# Shaping a nanobody against a Priestia thermonuclease

The target is a thermonuclease family protein from Priestia, possibly a single domain of it. The site of interest combines short helical stretches with the loops beside them.

Target sequence: MRIHVVRVIDGDTIEGEFFKKILEVEVRFKVHFRFMGIDAPEKTGETKPLGLASMEYLKQRIEGKKVKVKVLGKDKYGRWLAYVFFEGVNINDELVEKGYAIYRTY

Starting nanobody (VHH) sequence: DVQLQASGGGSVQAGGSLRLSCVASQNLPPGMIMGWYRQVPGSQRERVALIGGRITDYAGSVEGRFTISRDNAKNSIYLQMNNLKPEDSAVYYCRAFGGTDYWGQGTQVTVSS

Predicted structure:
Amino acid sequence: MRIHVVRVIDGDTIEGEFFKKILEVEVRFKVHFRFMGIDAPEKTGETKPLGLASMEYLKQRIEGKKVKVKVLGKDKYGRWLAYVFFEGVNINDELVEKGYAIYRTY
Amino acid sequence: DVQLQASGGGSVQAGGSLRLSCVASQNLPPGMIMGWYRQVPGSQRERVALIGGRITDYAGSVEGRFTISRDNAKNSIYLQMNNLKPEDSAVYYCRAFGGTDYWGQGTQVTVSS
Repeated sequence: MRIHVVRVIDGDTIEGEFFKKILEVEVRFKVHFRFMGIDAPEKTGETKPLGLASMEYLKQRIEGKKVKVKVLGKDKYGRWLAYVFFEGVNINDELVEKGYAIYRTY
Repeated sequence: DVQLQASGGGSVQAGGSLRLSCVASQNLPPGMIMGWYRQVPGSQRERVALIGGRITDYAGSVEGRFTISRDNAKNSIYLQMNNLKPEDSAVYYCRAFGGTDYWGQGTQVTVSS
């Protein structure tokens, strides 16, 4: 599905919006998307400088853009777990390759 | 469990250099956040430097003088300390940020006037 990236919350979480037609009404949804399979540094506490760097990179890359998401589920906080694609690039993988996140095992 | 072993401490005159090493007991993810901290007796442990994948950060008091680096093949991080000052004297600890935080045993750095 395609979404508009409203804001980057941190290095692995974004707020996105999309529209769906429900009973002939177009409904606007705003959802937090969590990048599936990766962890960025926390932007608070002792890793704050690294977390802010990851967040800033992601902002410059996709904030205000339209991106494609593949939703795989929801976490216990209600965030949509997703792979995020921009201009044919998997951004989850790009963040790890560039050193802004690491892969994690579930 | 991951065990961290810090080494390379010692005594130097002000203006001198030291290189600290921290070796992990097993392979760590290449982008795992690691860092150096230091502590003077009676004070809280303070952050000196952090390294993530390729991103580094330094405390203001050491920026321009200290360099953190990583060698993933050796499961190690390093702290190159140049232009050392008496106020850099402390026990230096390495840390790895995982699901559980891991701390090394300290290595003493002493800088004489």

All structures and outcomes here come from computation, not measurement. Residues are numbered sequentially along each chain, not by an antibody scheme. Edits are always to the binder, and each design is compared with the running best. At first that is the starting nanobody, which has no reliably predicted position on the target.

## The binder's CDR1 and CDR2

What does I33K do in CDR1, where Ile33 has no contacts that can yet be assigned? The edit is computed to be unfavorable. Lysine puts a charge in place of a hydrocarbon side chain, but with the complex still unresolved, no contact explains the result.

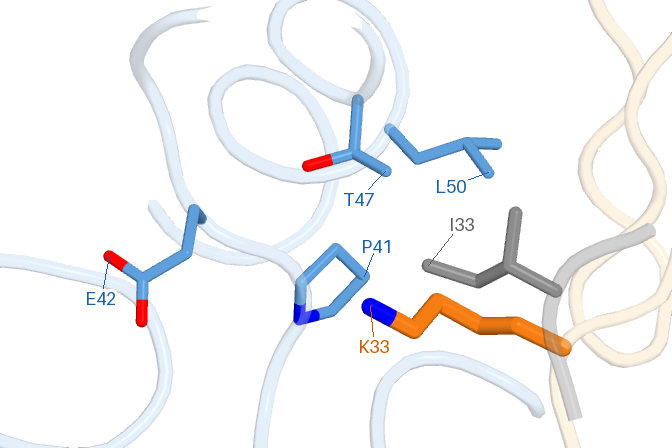
I33K near the target's Pro41, Glu42, Thr47 and Leu50, with the old side chain gray, the new one orange and target residues blue. Only one of the repeated predictions is pictured each time, with dashes for its possible hydrogen bonds; only those that persist from model to model count as bonds in the text.

How does R54S/D57H fare, replacing two charged CDR2 residues with no known partners? The pair is computed to be unfavorable. The binding mode stays uncertain, and the two effects cannot be separated.

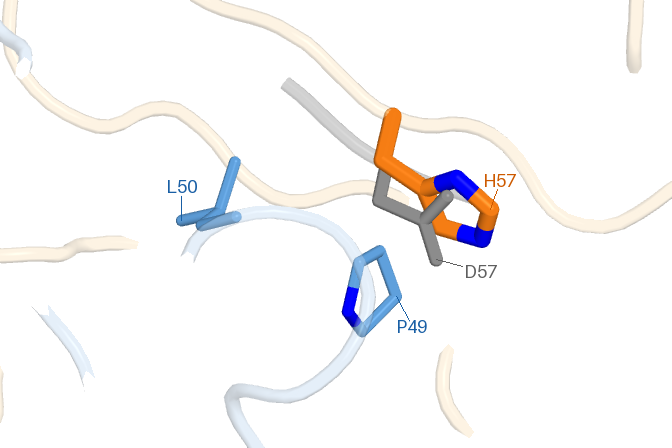
D57H near the target's Pro49 and Leu50.

What happens with L50V, which shortens the binder's Leu50, another CDR2 residue without established contacts? This is computed to be unfavorable. Valine is also hydrophobic but has less reach; without a dependable model of the complex, the cause remains open.

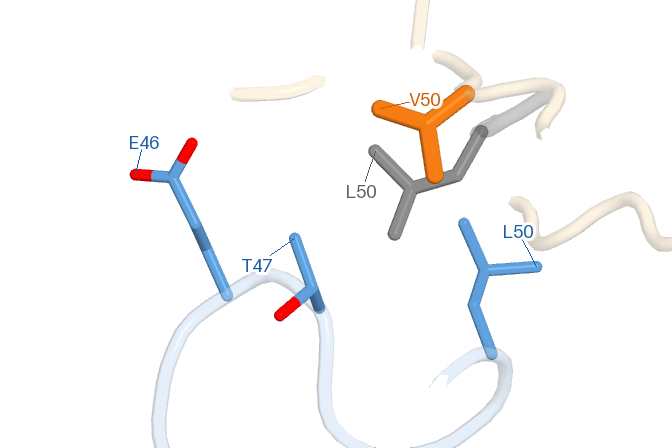
L50V near the target's Glu46, Thr47 and Leu50.

What about D57G, which removes the side chain of Asp57, still without a known partner? Its effect is computed to be unfavorable. Glycine can loosen a backbone, though no settled arrangement emerges to support that explanation.

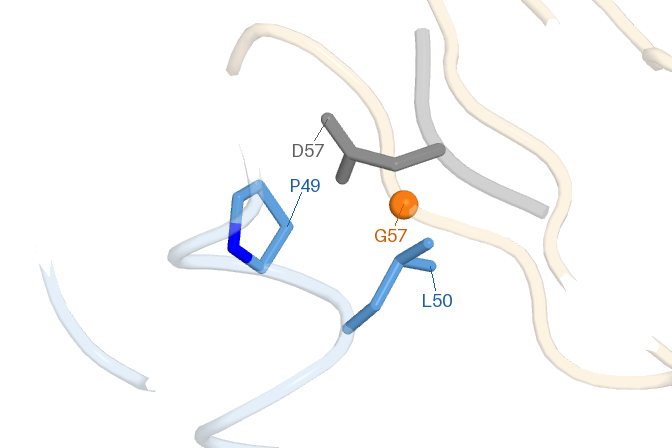
D57G near the target's Pro49 and Leu50.

How does I33V/G52W do, trimming Ile33 and putting a large ring at Gly52, neither of which has defined contacts? The pair is computed to be favorable and becomes the running best. A credible complex now appears. Val33 rests against the target's Thr47 and Leu50, while Trp52 meets its Ala40, Pro41, Leu50, Tyr100, Ala101 and Ile102. The broad indole plausibly suits this mostly nonpolar patch, although neither edit is tested alone.

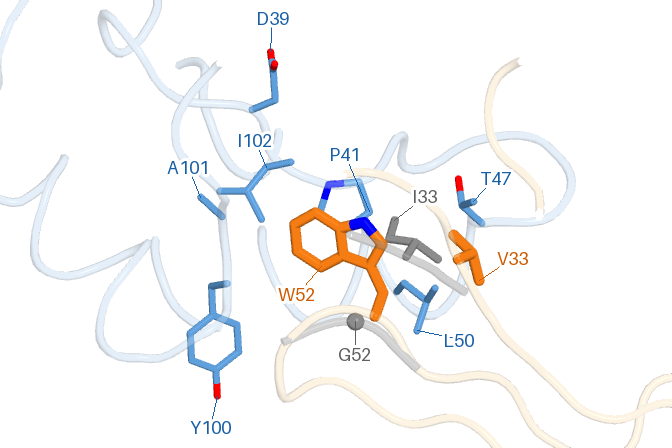
G52W and I33V with the target's Asp39, Pro41, Thr47, Leu50, Tyr100, Ala101 and Ile102.

## Around the target's Leu50 and Thr47

What follows from W52L/F97Q, given that Trp52 covers that patch and Phe97, in CDR3, lies against the target's Glu46 and Thr47? The design is computed to be strongly unfavorable. The nanobody no longer has a reliable placement. Leucine offers less surface and glutamine is polar, so either could undermine the packing.

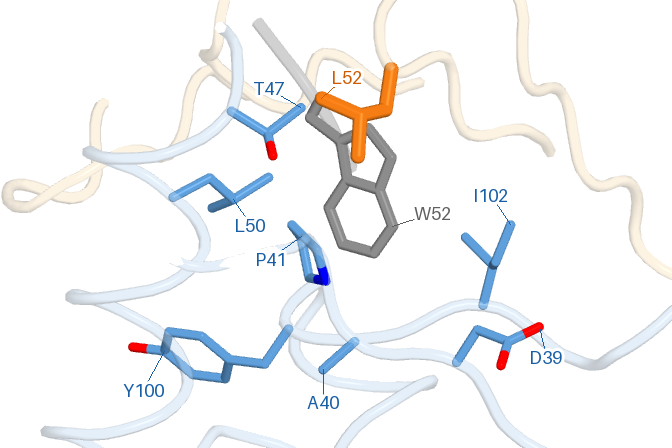
W52L with the target's Asp39, Ala40, Pro41, Thr47, Leu50, Tyr100 and Ile102.

Consider I55V/D57G. In CDR2, Ile55 touches the target's Leu50, Ala53, Ser54 and Tyr100, and Asp57 touches its Pro49. What does shrinking both do? It is computed to be strongly unfavorable, and the binding mode becomes uncertain. Lost packing against the helix is a plausible cause, but glycine's flexibility could also contribute.

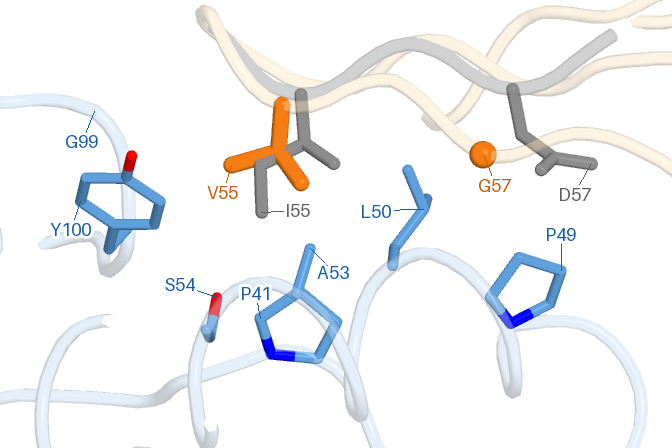
I55V and D57G with the target's Pro41, Pro49, Leu50, Ala53, Ser54, Gly99 and Tyr100.

How does W52G/D57Y fare, taking the ring off the nonpolar patch and adding one where Asp57 meets the target's Pro49? The combination is computed to be strongly unfavorable, with no convincing complex. Losing the many contacts of Trp52 seems the likelier cause, though tyrosine's own effect is unknown.

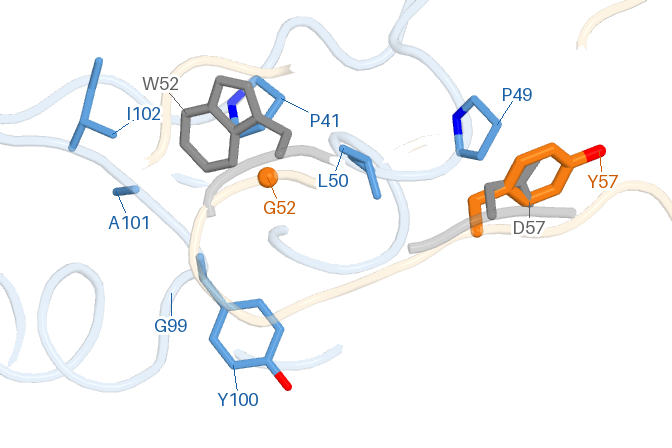
W52G and D57Y with the target's Pro41, Pro49, Leu50, Gly99, Tyr100, Ala101 and Ile102.

What does W52F/F97I do to Trp52 on its patch and Phe97 beside the target's Glu46 and Thr47? It is computed to be about neutral, and the running best stays. Phe52 keeps the target's Ala40, Pro41, Ala101 and Ile102 but not Leu50 or Tyr100, while Ile97 keeps both of its predecessor's partners. The binder's Tyr37 gains a hydrogen bond to the target's Glu46, and Ile55 loses the target's Ala53. An aromatic at 52 together with a hydrophobic residue at 97 appears sufficient.

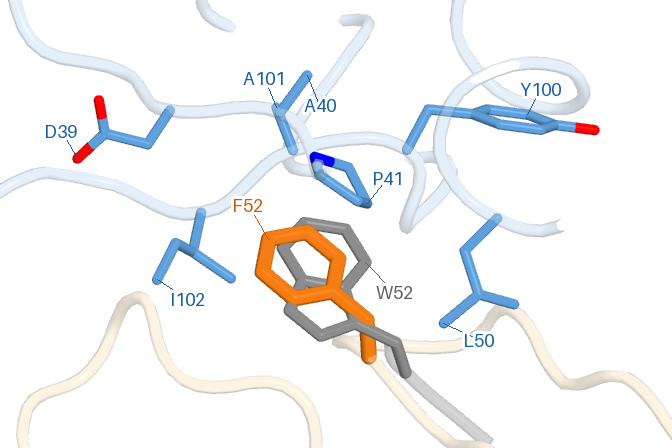
W52F with the target's Asp39, Ala40, Pro41, Leu50, Tyr100, Ala101 and Ile102.

## CDR3 and the rim of the interface

What comes of G98K, at a CDR3 glycine that makes no consistent contact with the target? The edit is computed to be favorable and joins I33V/G52W in the running best. The lysine has no lasting partner either, so contacts do not explain the gain. An effect on loop shape or overall charge is possible.

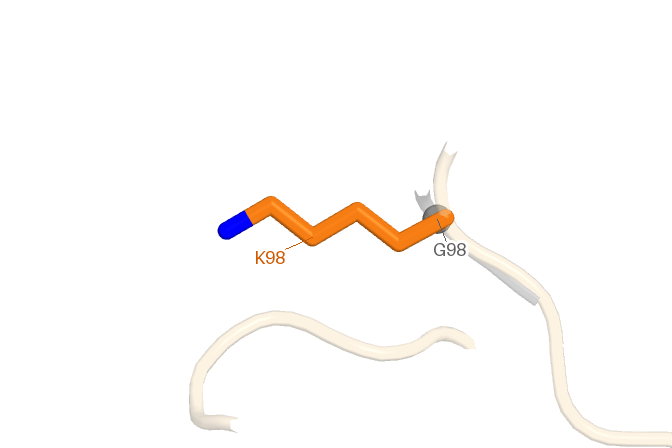
G98K, with no target residue close enough to be drawn.

How does D57H do by itself, where Asp57 touches the target's Pro49? It is computed to be essentially neutral and is not carried forward. Histidine touches the same proline, suggesting that this contact does not need a negative charge.

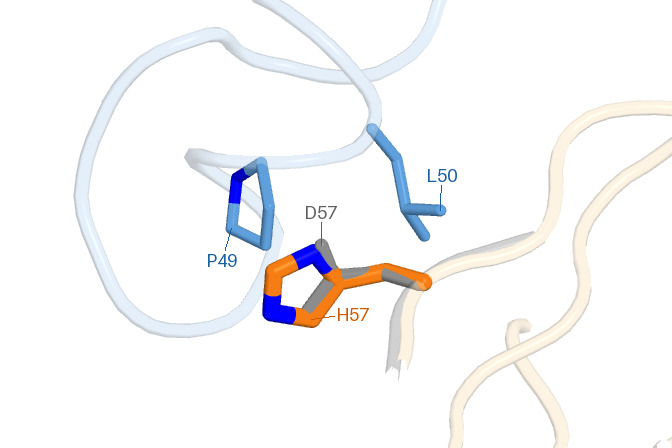
D57H beside the target's Pro49 and Leu50.

And D57E, which lengthens that same aspartate beside the target's Pro49 by one carbon? This is computed to be unfavorable. Glutamate reaches the target's Leu50 as well as Pro49, so an extra contact need not help. It may push its charge too close to a nonpolar surface.

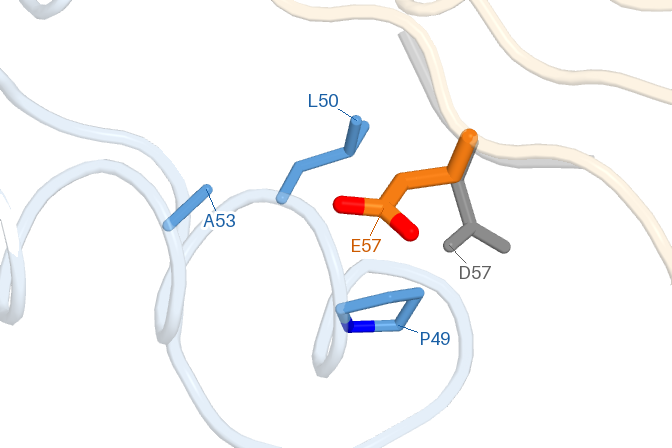
D57E with the target's Pro49, Leu50 and Ala53.

What is the effect of R95F, given that Arg95 in CDR3 forms a salt bridge with the target's Glu46? The edit is computed to be strongly unfavorable, and the complex loses its defined arrangement. Phenylalanine cannot pair with a carboxylate, which suggests that the salt bridge helps anchor the nanobody.

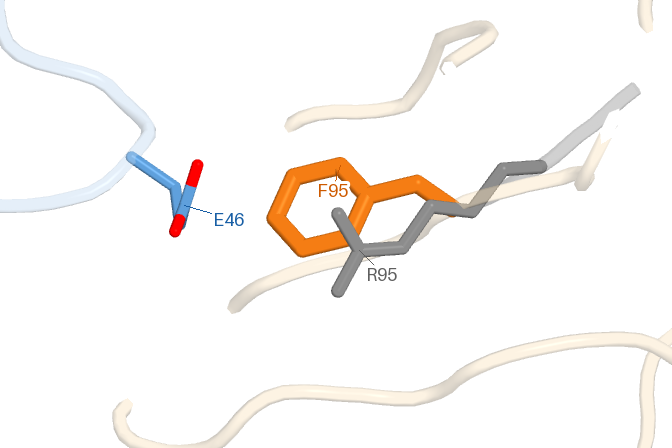
R95F beside the target's Glu46.

How does G31T fare in CDR1, where Gly31 only grazes the target's Ile102? It is computed to be strongly unfavorable. Thr31 and the binder's Pro30 both now press against Ile102, while Ile55 gains the target's Pro41 and loses its Ala53. These contacts do not readily explain so large a setback; a branched side chain may strain a loop that relies on glycine.

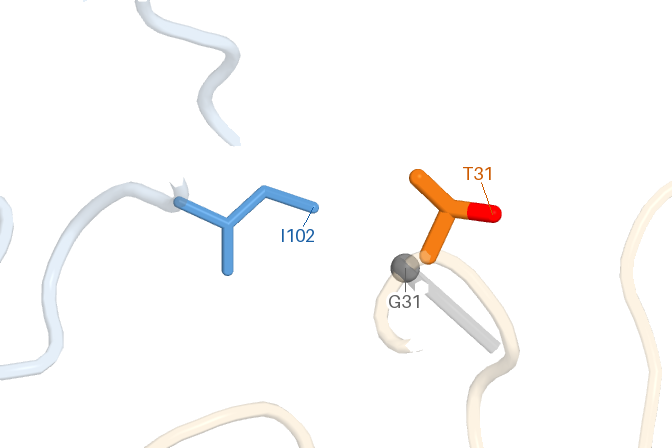
G31T beside the target's Ile102.

## CDR2 and the loop around the target's Gly99

Take R54D/R95H. Arg54 lies against the target's Gly99 and shares a backbone-to-backbone hydrogen bond with it, while Arg95 pairs with the target's Glu46. What does replacing both do? The pair is computed to be strongly unfavorable, leaving no trustworthy placement. Histidine is shorter and mostly uncharged, so losing the salt bridge could suffice, as R95F suggests. The share due to Asp54 is unknown.

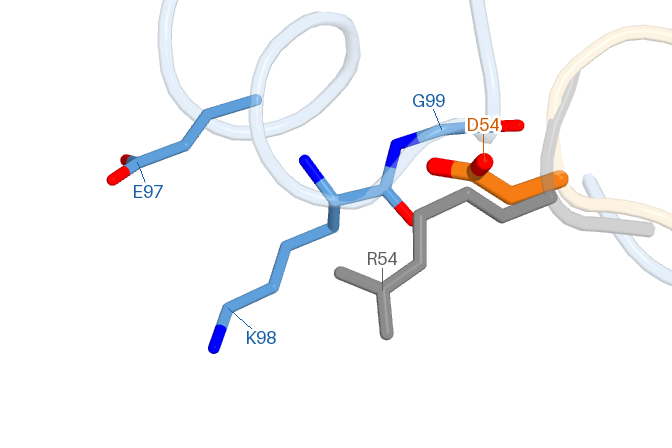
R54D, laid onto the earlier design's pose, with the target's Glu97, Lys98 and Gly99.

What happens with I55R/D57E, when Ile55 in the running best touches the target's Leu50, Ala53 and Tyr100, and Asp57 its Pro49? The design is computed to be strongly unfavorable, and its binding mode is unresolved. D57E alone costs less, which implicates the arginine, a long charged side chain among largely nonpolar neighbors.

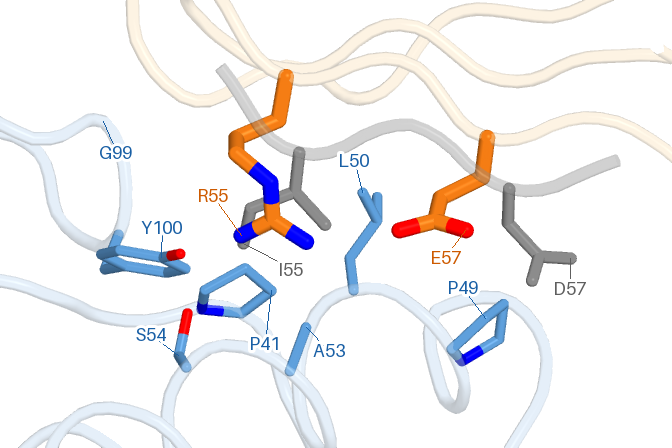
I55R and D57E with the target's Pro41, Pro49, Leu50, Ala53, Ser54, Gly99 and Tyr100.

How does I55K do alone, replacing that isoleucine against the target's Leu50, Ala53 and Tyr100? The single edit is computed to be strongly unfavorable, again without a dependable complex. Together with the valine and arginine designs, this suggests that the spot needs enough hydrophobic bulk and accommodates charge poorly.

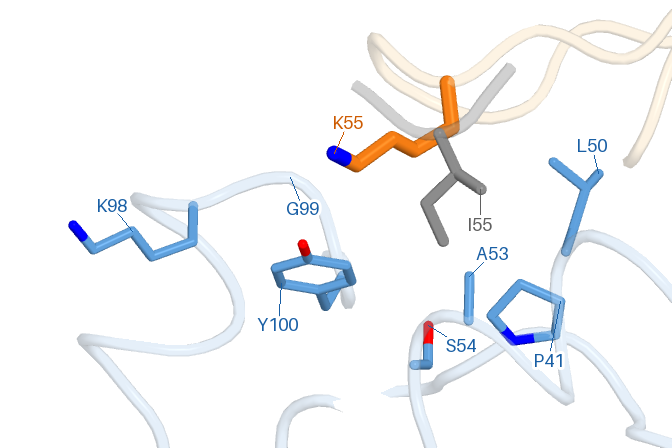
I55K with the target's Pro41, Leu50, Ala53, Ser54, Lys98, Gly99 and Tyr100.

What does G53R do in CDR2, where Gly53 just brushes the target's Gly99? It is computed to be favorable and is carried forward. Arg53 hydrogen-bonds to the backbone of the target's Val96 and lies along its Gly99 and Ile102. This apparently outweighs two losses: the contact of Trp52 with the target's Ala40, and the backbone hydrogen bond from Arg54 to Gly99. Arginine's long stem can pack while its tip reaches a backbone carbonyl.

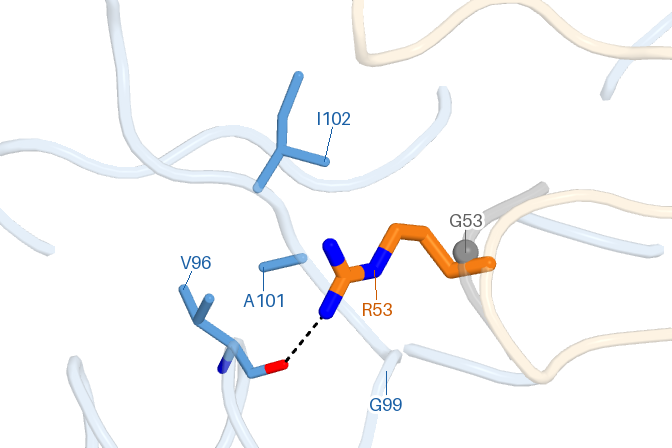
G53R with the target's Val96, Gly99, Ala101 and Ile102.

## The interface as a whole

The overall best carries I33V/G52W/G53R/G98K. It is computed to be far more favorable than the start, although confidence in its predicted interface is only moderate.

Final sequence: DVQLQASGGGSVQAGGSLRLSCVASQNLPPGMVMGWYRQVPGSQRERVALIWRRITDYAGSVEGRFTISRDNAKNSIYLQMNNLKPEDSAVYYCRAFKGTDYWGQGTQVTVSS

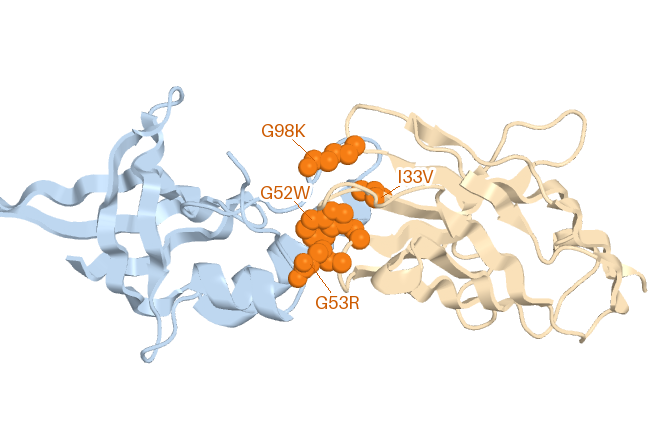
The final complex, with the target pale blue, the binder pale orange and the side chains that differ from the start as orange spheres.

The predictions favor a hydrophobic center. Binder position 52 suits an aromatic ring over the target's Pro41, Ala101 and Ile102, with tryptophan also reaching Leu50 and Tyr100. Isoleucine at 55 covers the target's Leu50, Ala53 and Tyr100, and the binder's Val33 and Leu50 also gather around that leucine. Position 97 takes phenylalanine against the target's Glu46 and Thr47, or isoleucine when paired with Phe52.

Around this center, they favor arginine at 95 for the target's Glu46 and arginine at 53 for the backbone of its Val96. Arg54 remains against the target's Gly99, position 57 accepts aspartate or histidine beside its Pro49, and lysine at 98 helps for reasons the contacts do not show.

The predictions argue against a positive charge at 55, threonine for Gly31, glutamate at 57 and giving up Arg95. Designs that remove the ring at 52 or shorten Ile55 also fare badly, though each carries a second edit.